# Nanobody mutations against Darcynin 1

The target was Darcynin 1, from Bacteroidota.

Target sequence: MKHTILILLNATKHWLELSRERRKQFFELEFIPIAAKFSDTINIRMFDSEAFHAKHSDFLLLEVRDLKDYYYFIEHLRDSKIYTIPYFEINDIVVGLENGFQAFEHDMK

Starting nanobody, numbered sequentially along the chain: QVQLQESGGGLVQAGGSLRLSCAASGSISSDYYITWYRQAPGKQREWVATMTSSGRTYYASSVEGRFTLSRDNAKNTVYLQMNSLKPEDTAVYYCNLNQDNDQYWGQGTQVTVSS

The two are predicted to dock like this:
């Protein structure tokens, strides 16, 4: 059973001050190695939302097959410049089970 | 749509070398990364190496110094050069392309390292 996790983010001034070149460098040096390590069990999609919402500039949509790997993924993010500078603030995390009610009905005896 | 085809697997003695290829067909974006994974029988799939679109490379500690990524942009192909192979490297090797919020997987190529 997969968990769908929505992570709502707000870019900080530290992120906004970076050039496009510096943002790409951060993405490739810090984010990609973390994302690639877990991509067997965590699929990550990234979305720009600053034009549509006043408080979250971006969000991640994760499809997670192993919550332990999700926890480890978050620990790696906590050690990165996303958290330590910070480049982004987490505004909220929403967790859901895709078709969870249908699965509950199927599994009921 | 993108399709990936791995090739170059086979049987080799310990200490030997193989070069795997991951050929991509279809539309390749300017922002992507290619990852090799491997899976031995009865084990979880494990990360091996990743190359970014700018050519940066990252390796799992178990293969660093022995495996090298390279690419031929004219052929849309990424290579994994595997040197000093050990029986522990025996697995099916998969390439994965991540671009534009999508992932694409190859069917895998078998690498068998005999002692």
């Amino acid at each position: 059973m997969k968990h769908t996790i929505l992570i709502l983010l707000n870019a900080t001034k530290h992120w906004l001050e970076l050039s496009r070149e510096r943002r790409k460098q951060f993405f490739e040096l810090e984010f990609i190695p973390i994302a690639a390590k877990f991509s067997d069990t965590i699929n990550i999609r990234m979305f720009d939302s600053e034009a549509f919402h006043a408080k979250h500039s971006d969000f991640l949509l994760l499809e997670v097959r192993d919550l332990k790997d999700y926890y480890y993924f978050i620990e790696h993010l906590r050690d990165s410049k996303i958290y330590t500078i910070p480049y982004f603030e987490i505004n909220d995390i929403v967790v859901g089970l895709e078709n969870g009610f249908q699965a509950f009905e199927h599994d009921m005896k | 749509q993108v399709q990936l085809q791995e090739s170059g697997g086979g049987l080799v003695q310990a200490g030997g070398s193989l070069r795997l290829s991951c050929a991509a067909s279809g539309s390749i974006s300017s922002d992507y990364y290619i990852t090799w994974y491997r899976q031995a029988p009865g084990k979880q799939r494990e990360w091996v190496a990743t190359m970014t679109s700018s050519g940066r490379t990252y390796y799992a500690s178990s293969v660093e110094g022995r495996f090298t990524l390279s690419r031929d942009n004219a052929k849309n192909t990424v290579y994994l050069q595997m040197n000093s192979l050990k029986p522990e490297d025996t697995a099916v090797y998969y390439c994965n392309l991540n671009q534009d919020n999508d992932q694409y997987w190859g069917q895998g190529t078998q690498v068998t390292v005999s002692s």

All structures and binding changes here came from computational prediction, and none was observed experimentally.

## CDR1 and CDR2 along the helical face

Trial 1, Tyr33→Asp in CDR1, was a large predicted regression from the parent, meaning the best design so far. The tyrosine had rested against the target's Ile32, and the variant could not be placed reliably. A short, charged side chain was probably a poor cover for that hydrophobic residue.

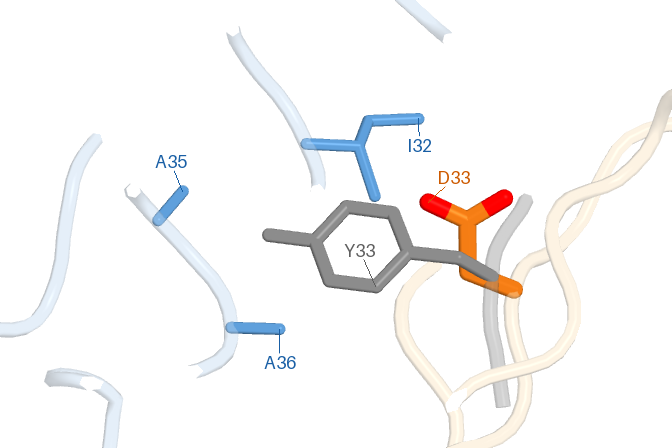
Tyr33→Asp laid onto the parent's pose, with the old side chain gray, the new one orange and target Ile32, Ala35 and Ala36 blue. Dashes in these pictures mark polar contacts in a single prediction; the description keeps to bonds found in a majority of the models.

In trial 2, the Ser30→Gly variant was expected to bind on par with the parent, which was retained. This CDR1 serine only grazed the target's Lys24, and glycine made no lasting contact, so there was apparently little to lose.

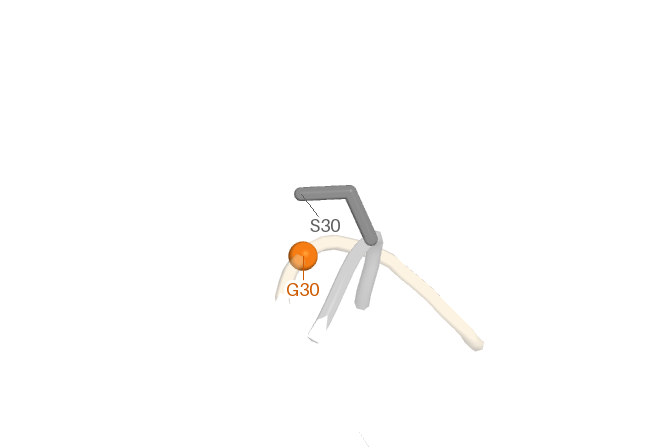
Ser30→Gly, with no target residue close enough to draw.

The predicted outcome of trial 3, Tyr33→Phe with Arg56→Lys in CDR2, was a large loss. In the parent, Tyr33 met the target's Ile32, while Arg56 formed a salt bridge with target Glu28 and lay against Leu29. Although the mutations preserved the ring and the charge, no dependable binding mode emerged, and either could have been responsible.

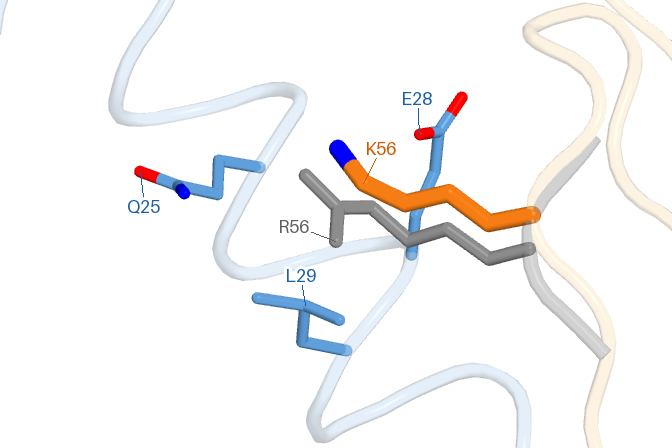
Arg56→Lys with target Gln25, Glu28 and Leu29.

Trial 4, Ser30→Asp, brought no predicted change, and the parent stayed. An acid might have paired with the target's Lys24, but it merely brushed that residue, as serine had. Position 30 seemed too peripheral to matter.

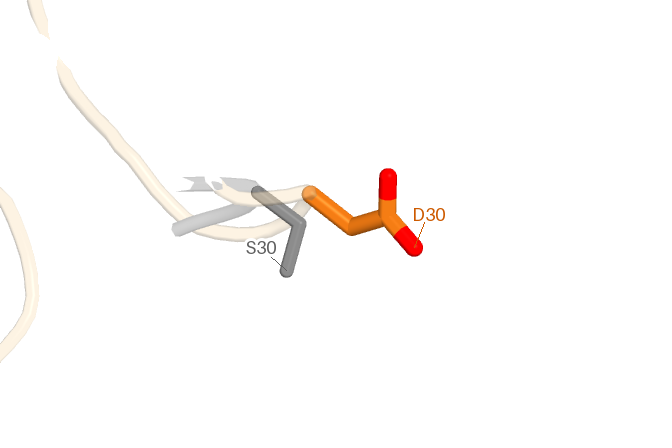
Ser30→Asp, with no target residue within drawing range.

In trial 5, the Asp31→Phe and Tyr58→Phe variant was expected to bind more strongly and became the parent. In CDR1, Asp31's salt bridge to the target's Lys24 gave way to a ring lying across Lys24, Glu28 and Ile32. In CDR2, position 58 lost its hydrogen bond to the target's Glu28 backbone, kept Pro33 and gained Leu29.

Both mutations traded a polar bond for broader packing. That plausibly paid because exposed polar bonds compete with water, whereas even lysine and glutamate offer carbon stems for a ring to cover. Neither mutation was tried alone, so the credit belonged to the pair.

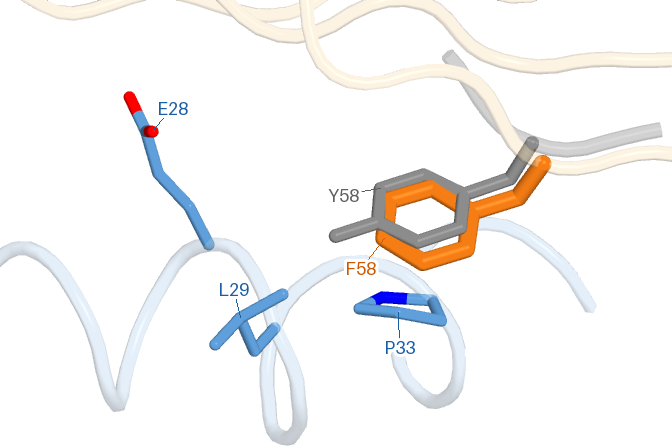
Tyr58→Phe with target Glu28, Leu29 and Pro33.

For trial 6, Ser53→Gly in CDR2, the predicted outcome was no change, and serine was kept. Its hydrogen bond to the target's Glu28 disappeared, as did the binder's Phe31 contact there. Other CDR2 residues also bonded to that glutamate, which may have made this donor dispensable.

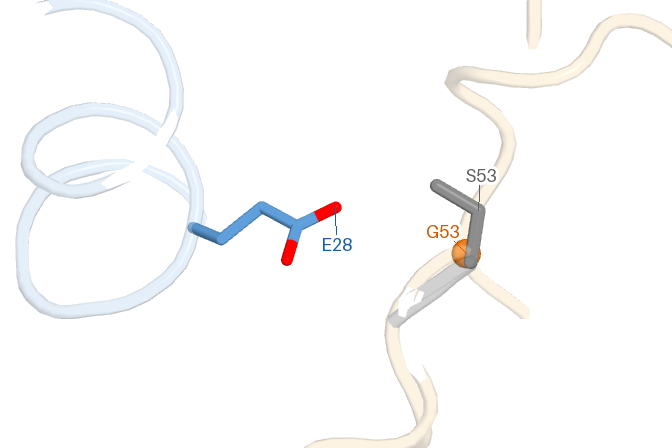
Ser53→Gly with target Glu28.

Trial 7, Arg56→Tyr, was a predicted improvement and became the new parent. Arginine's salt bridge with the target's Glu28 was replaced by ring packing against it, while contact with Leu29 remained. With the binder's Thr52, Ser53 and Ser54 already satisfying the carboxylate, covering nearby nonpolar surface was probably worth more than a positive charge.

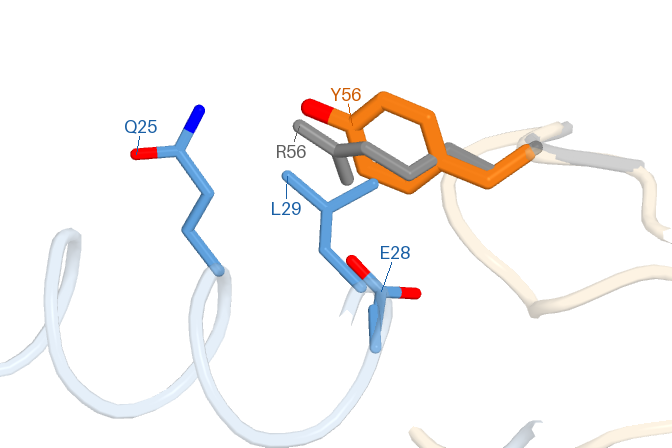
Arg56→Tyr with target Gln25, Glu28 and Leu29.

In trial 8, the Thr52→His variant was expected to bind far more weakly than the parent. This CDR2 threonine had done two jobs, hydrogen bonding to the target's Glu28 and fitting against both Glu28 and Ile32. The variant had no trustworthy placement. Histidine can donate a hydrogen bond too, but its ring may have been too bulky here.

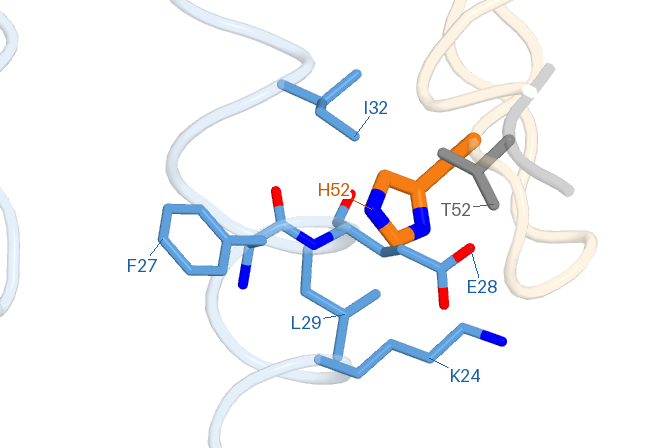
Thr52→His laid onto the parent's pose, with target Lys24, Phe27, Glu28, Leu29 and Ile32.

The predicted outcome of trial 9, Phe31→Trp with Phe58→Ser, was a loss. Tryptophan kept the target's Lys24 and reached Phe27, but gave up Glu28 and Ile32. Serine kept target Pro33 and lost Leu29, and the binder's framework Tyr37 stopped packing against target Ser39. Reduced cover of the helix was a plausible cause, though the two mutations could not be separated.

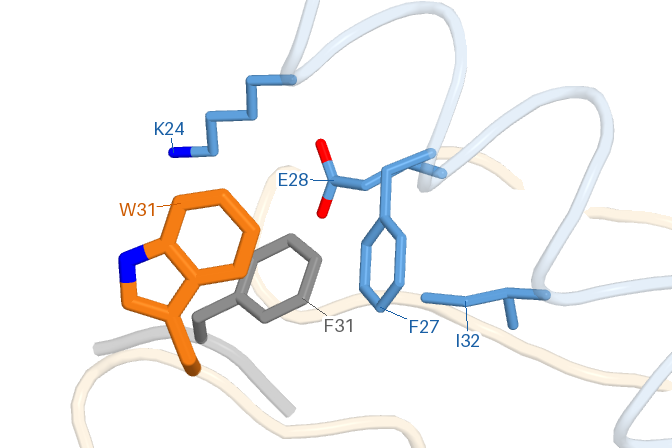
Phe31→Trp with target Lys24, Phe27, Glu28 and Ile32.

## CDR3 near the target loop, and the contacts around Glu28

Trial 10, Asn98→Ile in CDR3, gave no predicted change and was not carried forward. Both side chains only skimmed Ser39 in a target loop, so the added hydrophobicity apparently found little to bury.

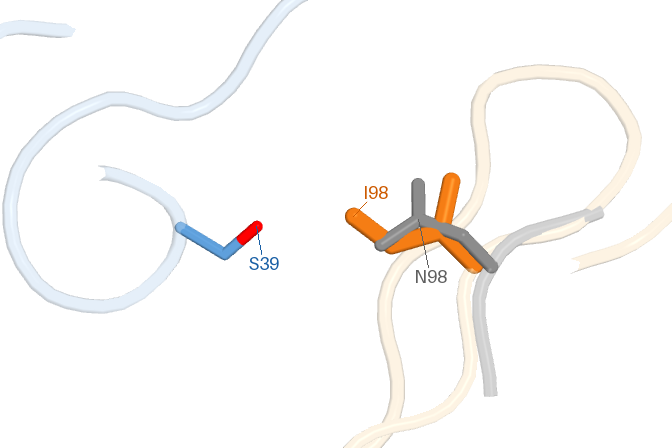
Asn98→Ile with target Ser39.

In trial 11, the Thr52→Leu variant was expected to bind more weakly than the parent. Leucine still touched the target's Glu28 and Ile32 but could not supply threonine's hydrogen bond. Elsewhere, the binder's Ser54 lost its backbone bond to Glu28, its Phe31 lost target Lys24, and its Trp47 lost target Ala36. A new contact from binder Gln103 to target Asn43 did not compensate. As with histidine, a larger residue seemed to disturb a tight fit.

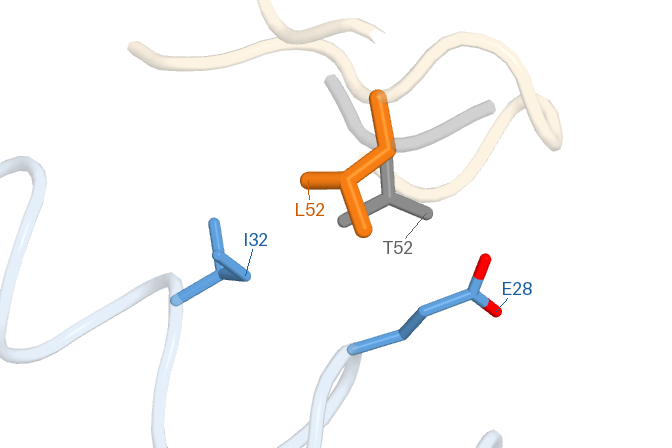
Thr52→Leu with target Glu28 and Ile32.

For trial 12, Tyr33→Ser with Ser53→Thr, the predicted outcome was a large loss. In this parent, Tyr33 covered the target's Ile32 and Ala36, and Ser53 bonded to Glu28 through both backbone and side chain. The variant's position on the target was uncertain. Removing the ring was a likely cause, given trial 1, but threonine's extra methyl could also have interfered.

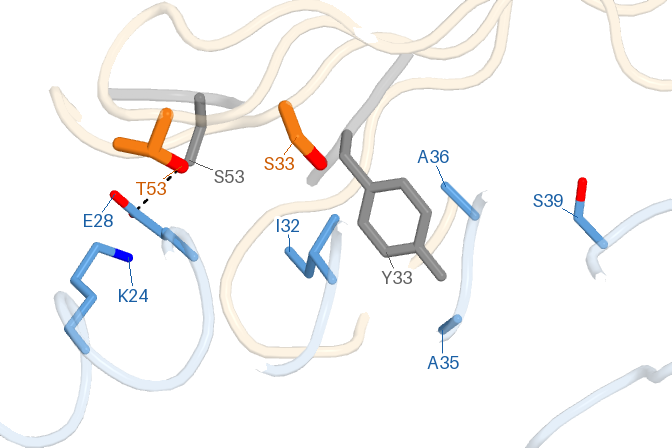
Tyr33→Ser and Ser53→Thr with target Lys24, Glu28, Ile32, Ala35, Ala36 and Ser39.

Trial 13, Asn98→Asp, was a large predicted regression, leaving no credible docked arrangement. Asparagine's faint contact with the target's Ser39 did not explain this. Since isoleucine had been tolerated and aspartate is close to asparagine in size, charge was the suspect, perhaps through partial burial or repulsion from the target's Asp40.

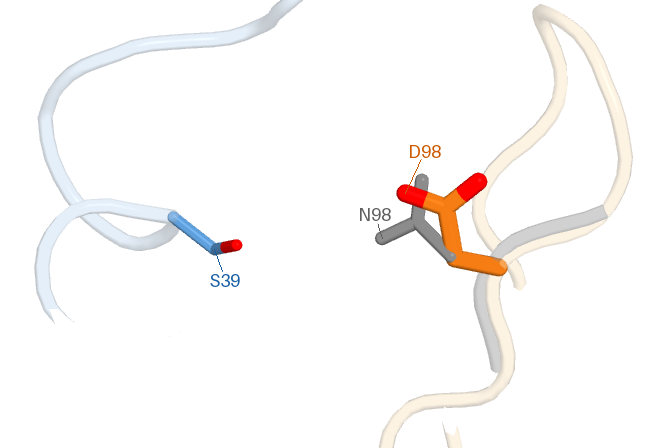
Asn98→Asp laid onto the parent's pose, with target Ser39.

## CDR1 and CDR2 between target Lys24 and Ala36

In trial 14, the Thr35→Ile and Ser53→Asn variant was expected to bind far more weakly than the parent. In CDR1, isoleucine turned a marginal contact with the target's Ala36 into real packing. Asparagine, however, lost serine's bonds to target Glu28 and only grazed it and Lys24, while the binder's Thr52 lost target Ile32. Glycine had been tolerated at 53 in an earlier parent, so crowding from either mutation seemed likelier than the missing bonds alone.

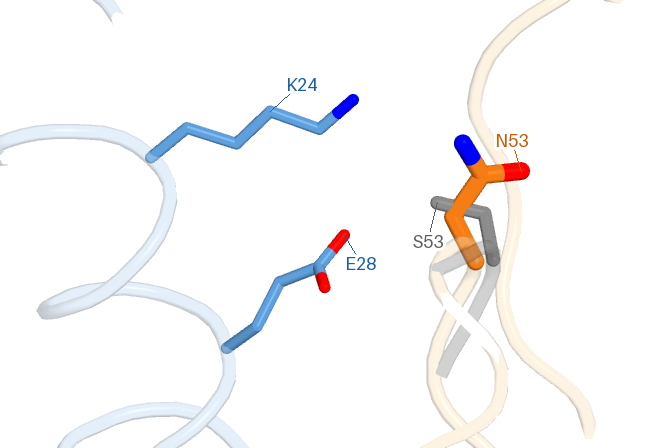
Ser53→Asn with target Lys24 and Glu28.

The predicted outcome of trial 15, Phe31→Asn with Tyr56→Arg, was a loss. Asparagine offered a hydrogen bond to the target's Lys24 in place of packing across Lys24, Glu28 and Ile32. Arginine restored the Glu28 salt bridge and kept Leu29. The result agreed with trial 7's preference for tyrosine at 56, but left the separate effect of position 31 unknown.

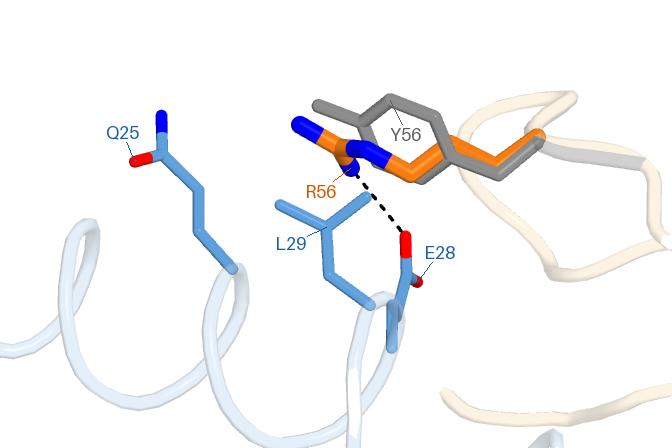
Tyr56→Arg with target Gln25, Glu28 and Leu29.

Trial 16, Tyr33→Asn with Phe58→Asn, was a large predicted regression. The two rings had covered the target's Ile32 and Ala36, and Leu29 and Pro33, respectively, and the variant could not be positioned with any certainty. Small amides probably served this hydrophobic stretch poorly, although neither mutation was isolated.

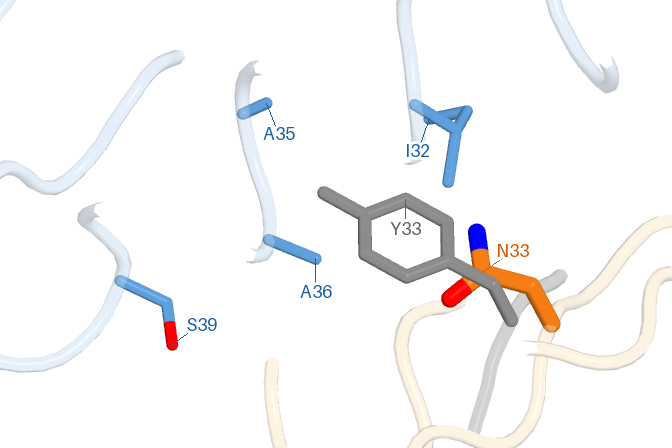
Tyr33→Asn with target Ile32, Ala35, Ala36 and Ser39.

## The resulting interface

The best design came from trial 7 and carried Asp31→Phe, Arg56→Tyr and Tyr58→Phe. It was predicted to bind far better than the starting nanobody, with moderate confidence in the modelled interface.

Final sequence: QVQLQESGGGLVQAGGSLRLSCAASGSISSFYYITWYRQAPGKQREWVATMTSSGYTFYASSVEGRFTLSRDNAKNTVYLQMNSLKPEDTAVYYCNLNQDNDQYWGQGTQVTVSS

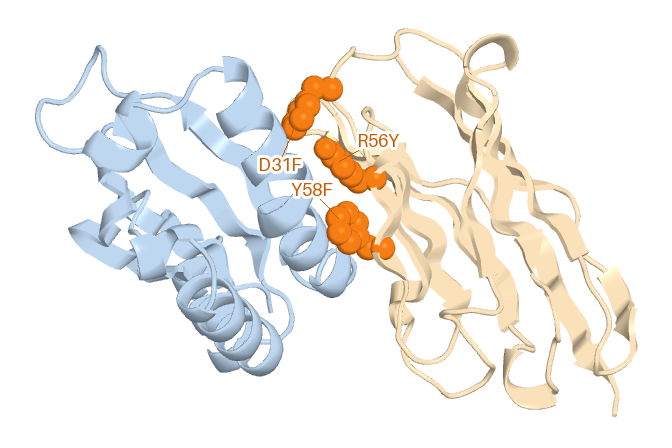
The final complex, with the target pale blue, the binder pale orange and the side chains that differ from the start as orange spheres.

The predictions favored aromatic cover of the target's helical face, using binder Phe31 over Lys24, Glu28 and Ile32, Tyr56 over Glu28 and Leu29, and Phe58 over Leu29 and Pro33. They also favored keeping the binder's Tyr33 against Ile32 and Ala36. Every variant lacking it fared far worse, although only aspartate was tried alone.

Around the target's Glu28, they favored the small hydroxyl residues of CDR2, especially Thr52, supported by Ser53 and Ser54. Further along, binder Tyr37, Trp47 and Thr50 met target Ala36, binder Arg45 paired with target Asp40, and binder Asn101 bonded to the backbone of target Met46. Those contacts persisted, but their importance was never probed by mutation.

The binder changes to avoid, on these predictions, were bulk at 52, an acid at 33 or 98, and a return to arginine at 56, while position 30 offered no gain. Overall, the modelled target preferred a compact hydrogen-bonding cluster at Glu28, surrounded by rings covering the neighboring nonpolar surface.